Biochemist: The target is the ATP synthase epsilon chain from Bacteroidota: MSLQLQIITPEQVIFDAEVDSVVVPGKKGRFQILTNHAPIVSTLETGKIEIISRTNQPISLDKSLLELSPADDKVLVLNVTGGILEFNNNKCIILAD

The starting nanobody, numbered sequentially, is: QVQLVESGGGLVQAGGSLRLSCAVSGRTSSIAFVGWFRQAPGKEREFVAGISWKSGFMYVADSAKGRFTISRDNAKNSVYLQMDSLKPEDTALYYCAAKRASTYKKLASPDAFDYWGQGTQVTVSS

Predicted structure:
């Protein structure tokens, strides 16, 4: 099962692809969004967004701020200073600072 | 302890195709990501495409999207860059590079890569 993840800054789209899950730095701690998660709107703190990817289609890395996790090559990392996450109907949109 | 050897470069007319190969040898268990970079005269090295070593996830620069395809042959420890619809602007020295698992660095940045091949020249004529 996968979800659509879009991560946007005021300047550009950072990421737009199907993924297995995303882990974000929420106000009360890190939490994970998977398929069929209940609808949620959440503010994000400074920290790392972790993207668990299993797509077989190429992911664009132009102007990429993405890093590869040293622990697992299935995991991409984006450092953020804050933002807002909205999840509904297996679409996760993150407006990152 | 890792060696990268590129091959497959050459001269081709615009609109043509080339397939680059990168043979990876040595201590390959330490490798997390293999990428192709290119450098045209007077320009910085730029990311073209990459593939995660164990999981096979593919990554591509926007300039190459839809034209270049990256793949890996696990049996041969080789990474391939299939370049189609070549343009004169693709003329460059193409490098294969490998990133170790222990490094937190941006995937598209040359300084994230620990091992480099010597490069193979691609020249696209009009």
């Amino acid at each position: 099962m996968s979800l659509q993840l879009q991560i946007i800054t005021p300047e550009q789209v950072i990421f737009d692809a199907e993924v297995d899950s995303v882990v974000v730095p929420g106000k009360k701690g890190r939490f994970q969004i998977l398929t069929n998660h209940a609808p949620i709107v959440s503010t994000l703190e400074t920290g790392k967004i972790e993207i668990i990817s299993r797509t077989n289609q190429p992911i664009s890395l132009d102007k990429s701020l993405l890093e590869l996790s040293p622990a697992d090559d299935k995991v991409l990392v984006l450092n953020v200073t804050g933002g807002i996450l909205e999840f509904n109907n297996n679409k996760c949109i993150i407006l990152a600072d | 302890q890792v060696q990268l050897v590129e091959s497959g470069g050459g001269l081709v007319q615009a609109g043509g195709s080339l397939r680059l190969s990168c043979a990876v040898s040595g201590r390959t268990s330490s490798i997390a990501f293999v990428g192709w970079f290119r450098q045209a005269p007077g320009k910085e090295r730029e990311f073209v495409a990459g593939i995660s070593w164990k999981s096979g996830f593919m990554y591509v620069a926007d300039s190459a999207k839809g034209r270049f395809t990256i793949s890996r042959d696990n049996a041969k420890n080789s990474v391939y860059l299939q370049m189609d619809s070549l343009k004169p602007e693709d003329t460059a020295l193409y490098y294969c590079a490998a990133k170790r698992a222990s490094t937190y660095k941006k995937l598209a940045s040359p300084d994230a890569f620990d091992y480099w091949g010597q490069g193979t020249q691609v020249t696209v004529s009009s």

Structural biologist: All the structures and binding effects here come from prediction, not laboratory measurement.

Biochemist: The first round pairs S52Y and W53F in the nanobody's CDR2. S52 rests against target D73, which W53 only grazes. How does this variant stack up against the start?

Structural biologist: Far behind in predicted binding, with no reliable docked arrangement. Tyrosine may be too bulky at 52, but either mutation could be responsible.

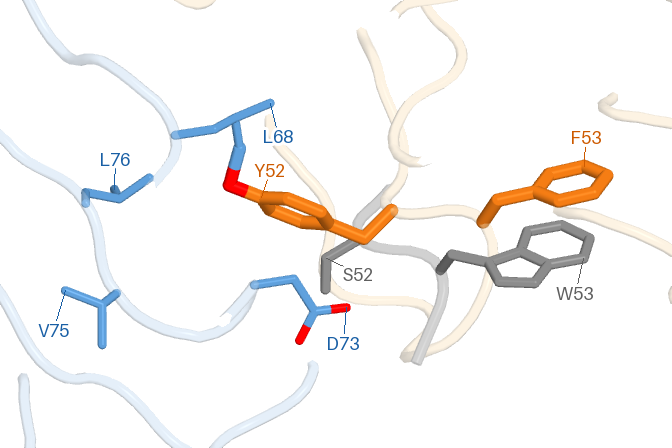
S52Y and W53F near target L68, D73, V75 and L76, with old side chains gray, new ones orange and target residues blue. These views use one predicted model apiece and draw its polar contacts as dashes; some don't hold up in repeat predictions, and the text doesn't count them.

Biochemist: Next come S52A, again beside D73, and K105S in CDR3, where lysine skims target E67 and L68. Are they worth keeping?

Structural biologist: Yes, predicted binding improves, making this the running best. A52 still meets D73, and S105 gains a backbone-to-backbone hydrogen bond with L68. That pairing may help, though the mutations' contributions can't be separated.

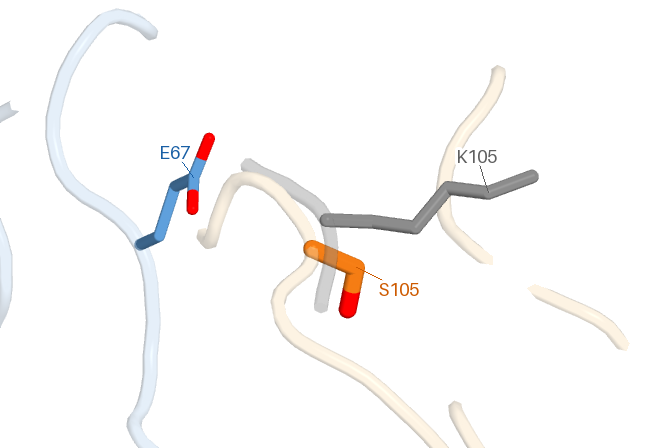
K105S beside target E67.

Biochemist: CDR3's L107 contacts target L61, L68 and L76 and hydrogen-bonds to the L66 backbone. Is L107F predicted to bind better?

Structural biologist: No, worse, so leucine stays. Phenylalanine touches more of the target but loses the L66 bond. The ring probably pushes the backbone out of position.

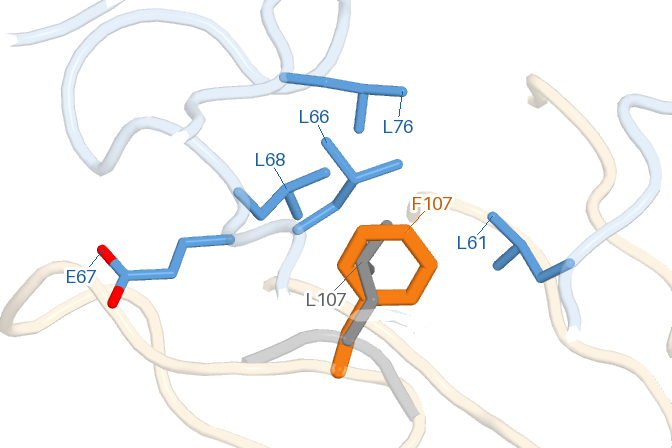
L107F among target L61, L66, E67, L68 and L76.

Biochemist: F57 in CDR2 lies against target S53, T55 and K74. Estimate whether F57I improves, impairs or maintains binding.

Structural biologist: It likely improves it, and becomes the running best. Isoleucine keeps S53 and K74 while letting go of T55. A more compact hydrophobic side chain seems to fit better.

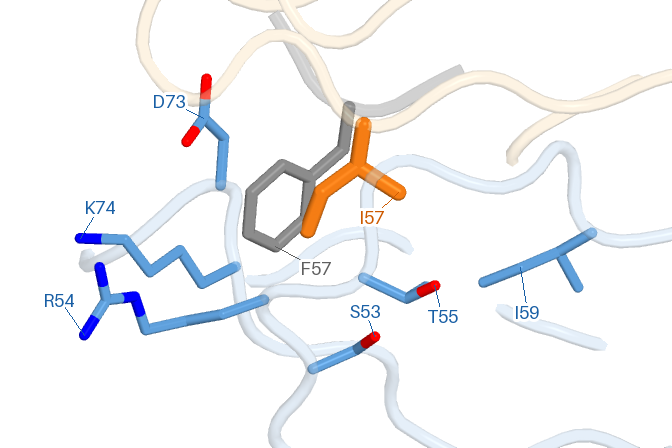
F57I with target S53, R54, T55, I59, D73 and K74.

Biochemist: S105 has that backbone bond to target L68. How does S105T compare with the running best?

Structural biologist: Behind in predicted binding, so we keep serine. The bond survives, and the contacts don't explain the drop. Threonine's branching might strain the loop.

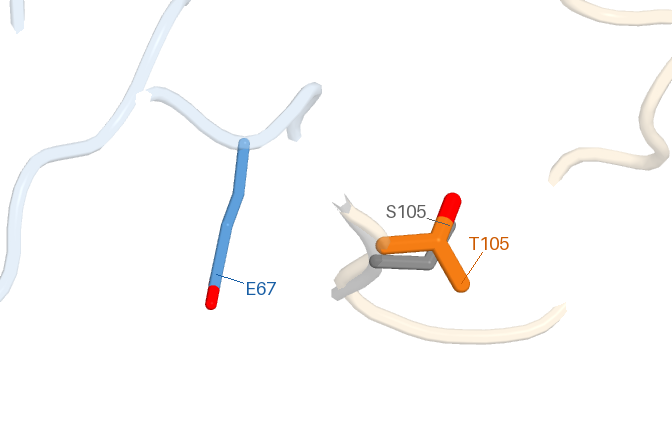
S105T next to target E67.

Biochemist: A108 in CDR3 just brushes target S64. Would A108V be worth adopting?

Structural biologist: Yes, modelled binding improves, and it joins the running best. Valine only grazes target D62, K63 and S64, but nanobody Y104 gains target E67, and L107 trades target L61 for L76. The benefit may come from reseating the loop.

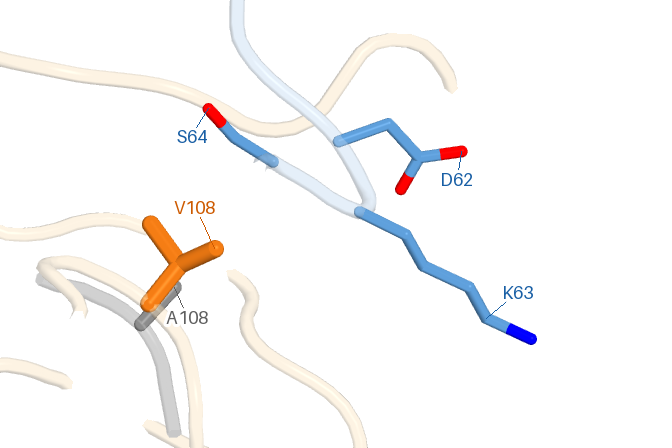
A108V near target D62, K63 and S64.

Biochemist: Now F33Y in CDR1 with Y59A in CDR2. F33 hardly reaches target L68, while Y59 covers target I59, L61 and L76. Is this a better binder?

Structural biologist: No, it's predicted far worse, and both are dropped. Y33 settles against L68, but A59 retains only L61. Uncovering that hydrophobic patch is the likelier cause, though neither mutation appears alone.

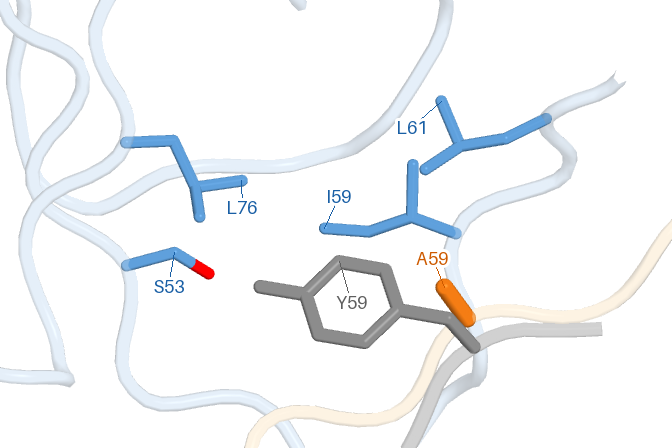
Y59A with target S53, I59, L61 and L76.

Biochemist: K99 in CDR3 makes glancing contact with target L68. What do you expect K99Q to do to binding?

Structural biologist: Likely impair it, so lysine remains. Glutamine has no consistent target contact. Losing so light a touch explains little; the positive charge may matter indirectly.

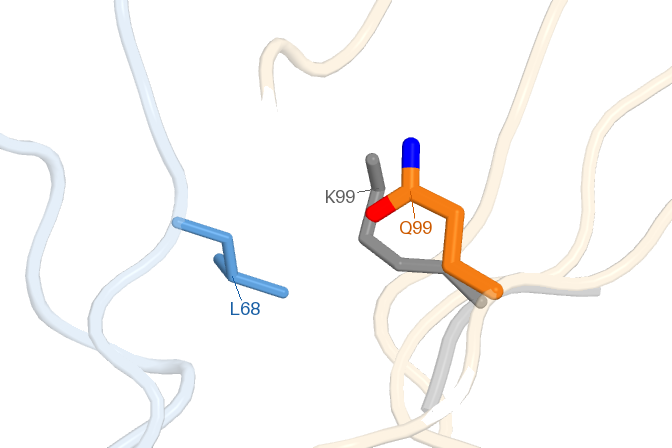
K99Q near target L68.

Biochemist: CDR2's M58 leans on target P58 and pairs backbones with target I59. Where does M58Y stand?

Structural biologist: Behind the running best in predicted binding. Tyrosine keeps both interactions and adds target N56 and Q57, but nanobody W53 loses its backbone hydrogen bond to target D73. Accommodating the ring may shift CDR2.

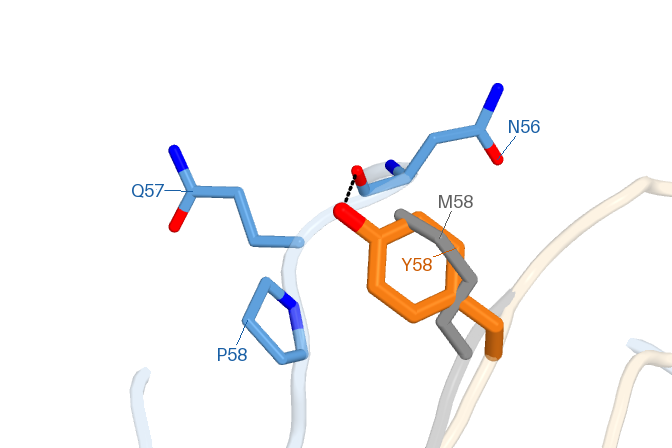
M58Y alongside target N56, Q57 and P58.

Biochemist: This round combines S55K and L107I. CDR2's S55 hydrogen-bonds to target D73 through side chain and backbone, and touches K74. L107 bonds to target L66 and contacts L68 and L76. Worth keeping?

Structural biologist: No, predicted binding declines sharply. K55 gains a salt bridge to target D72 but loses the side-chain bond to D73. I107 picks up target L61 but loses L76 and the L66 bond. Either mutation's losses could outweigh the gains.

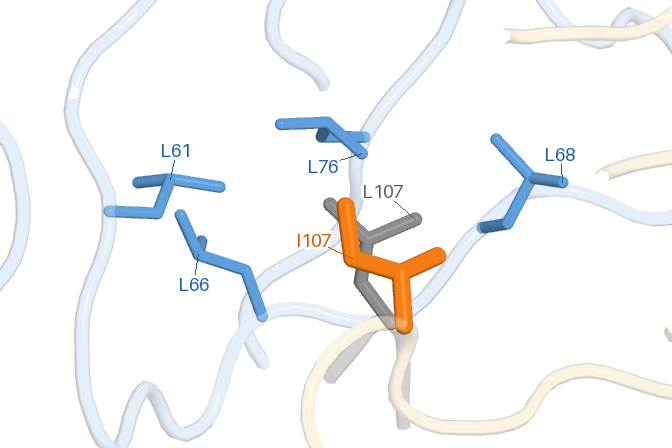
L107I among target L61, L66, L68 and L76.

Biochemist: W53 offers its backbone to target D73. Is W53Y predicted to bind better?

Structural biologist: No, comparably, so tryptophan stays. Tyrosine only brushes D73, which suggests this particular hydrogen bond is dispensable.

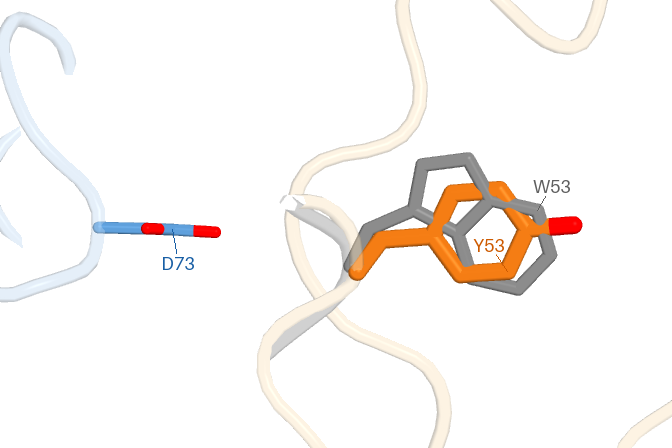
W53Y beside target D73.

Biochemist: Take I57Q with Y59W. I57 contacts target S53 and K74, and Y59 covers target I59, L61 and L76. What's your estimate for binding?

Structural biologist: Likely much impaired, so neither is kept. W59 covers the same patch, while Q57 leaves K74 and hydrogen-bonds to target S53 and the backbone of R54, T55 and Q57. Burying a polar amide may be costly, or tryptophan may crowd the site.

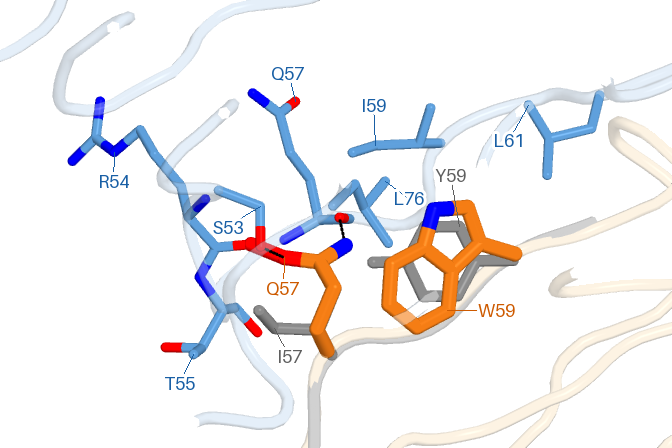
I57Q and Y59W with target S53, R54, T55, Q57, I59, L61 and L76.

Biochemist: K106 in CDR3 rests on target L65. How does K106I stack up?

Structural biologist: Roughly level in predicted binding, and the running best stands. Isoleucine also meets L65, so the contact probably depends on carbon atoms more than charge.

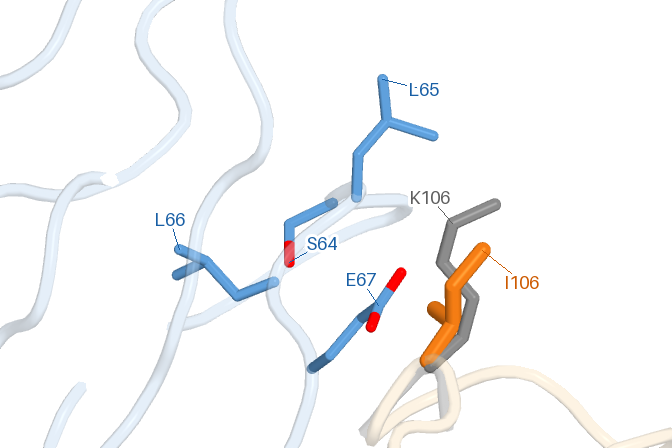
K106I near target S64, L65, L66 and E67.

Biochemist: CDR3's Y104 spreads across target E67, S69, P70 and V77. Would Y104E be worth having?

Structural biologist: No, computed binding declines. Glutamate forms a salt bridge with target K48 but sits near the negative E67 and loses S69, while nanobody K106 leaves target L65. Repulsion and the missing ring probably outweigh the bridge.

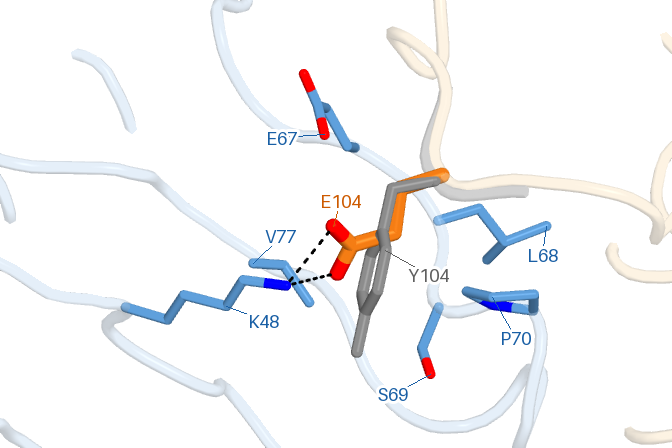
Y104E with target K48, E67, L68, S69, P70 and V77.

Biochemist: What about Y104G with L107P, replacing that tyrosine and the leucine anchored at target L66, L68 and L76? A better binder?

Structural biologist: No, predicted far worse. G104 scarcely reaches target E67, and P107 retains only L68. Glycine has no side chain and proline no backbone NH to donate, so both plausibly contribute.

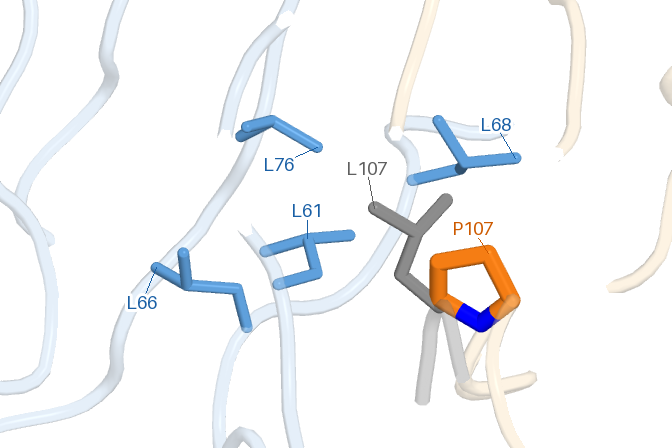
L107P among target L61, L66, L68 and L76.

Biochemist: Y104P alone replaces the ring lying over target E67, S69, P70 and V77. Does it improve, impair or maintain binding?

Structural biologist: It likely impairs it severely, so tyrosine stays. Proline keeps only P70. Nanobody S105 also loses its bond to target L68, and L107 leaves target L76, suggesting the loop is distorted.

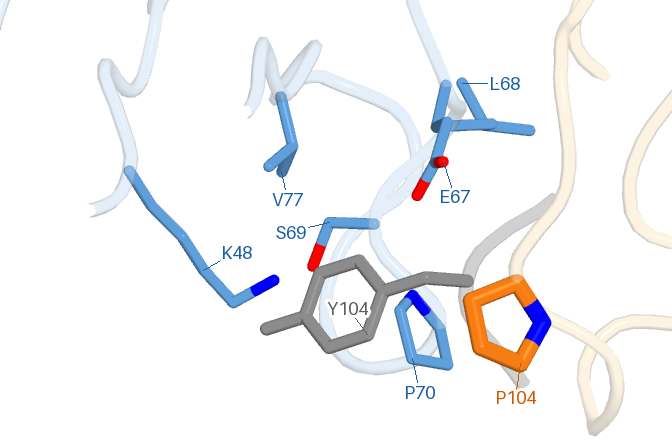
Y104P with target K48, E67, L68, S69, P70 and V77.

Biochemist: A101 in CDR3 lightly touches target P70. Where does A101V land against the running best?

Structural biologist: About level in predicted binding, and it isn't adopted. Valine's contact is just as faint, so this position seems peripheral.

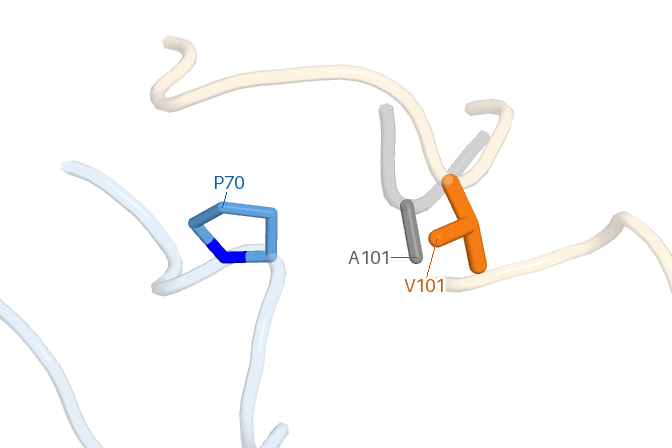
A101V near target P70.

Biochemist: I57 sits against target S53 and K74. Is I57R worth keeping?

Structural biologist: No, predicted binding falls steeply. Arginine hydrogen-bonds to the backbone of target S53, R54 and T55 and reaches I59, but leaves K74. Like glutamine, it may pay more for shedding water than those bonds return, and target R54 and K74 could repel it.

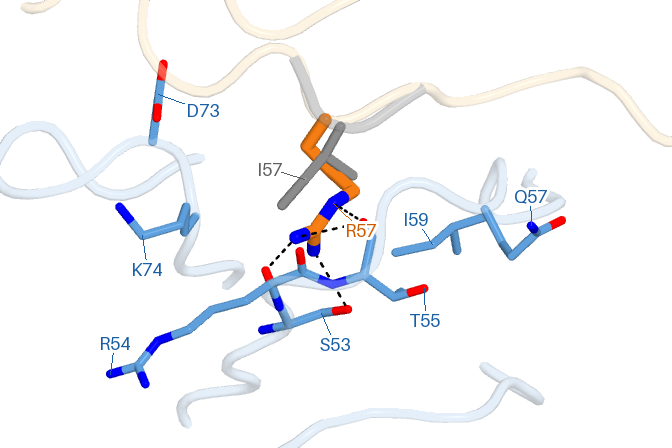
I57R with target S53, R54, T55, Q57, I59, D73 and K74.

Biochemist: Which design is best overall?

Structural biologist: The one carrying S52A, F57I, K105S and A108V. It is predicted to bind far better than the start, with a confidently modelled interface: QVQLVESGGGLVQAGGSLRLSCAVSGRTSSIAFVGWFRQAPGKEREFVAGIAWKSGIMYVADSAKGRFTISRDNAKNSVYLQMDSLKPEDTALYYCAAKRASTYSKLVSPDAFDYWGQGTQVTVSS

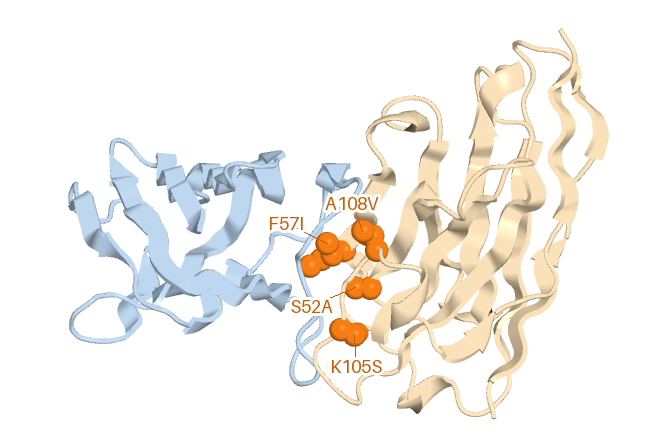
The final complex, with the target pale blue, the nanobody pale orange and side chains that differ from the start as orange spheres.

Biochemist: So what does this target want from a binder?

Structural biologist: The predictions favor backbone pairing supported by well-fitted hydrophobic side chains. Nanobody M58 and framework V60 pair with the target strand at I59 and L61, while S105 and L107 pair with target L68 and L66.

Around those bonds, they favor a compact hydrophobe at nanobody position 57, tyrosine at 104 over target P70 and V77, and leucine at 107 against target L68 and L76. Serine beats threonine at 105, valine beats alanine at 108, and lysine beats glutamine at 99. Tyrosine at 59 on the target's hydrophobic patch, a small residue at 52 and serine at 55 by target D73 also look preferable, though that evidence comes from paired mutations. Positions 53, 101 and 106 tolerate the substitutions tried.

Avoid larger rings at 58 and 107, long polar side chains at 57, and proline or negative charge at 104. In these predictions, an extra salt bridge or hydrogen bond is a poor trade when it disturbs the existing fit.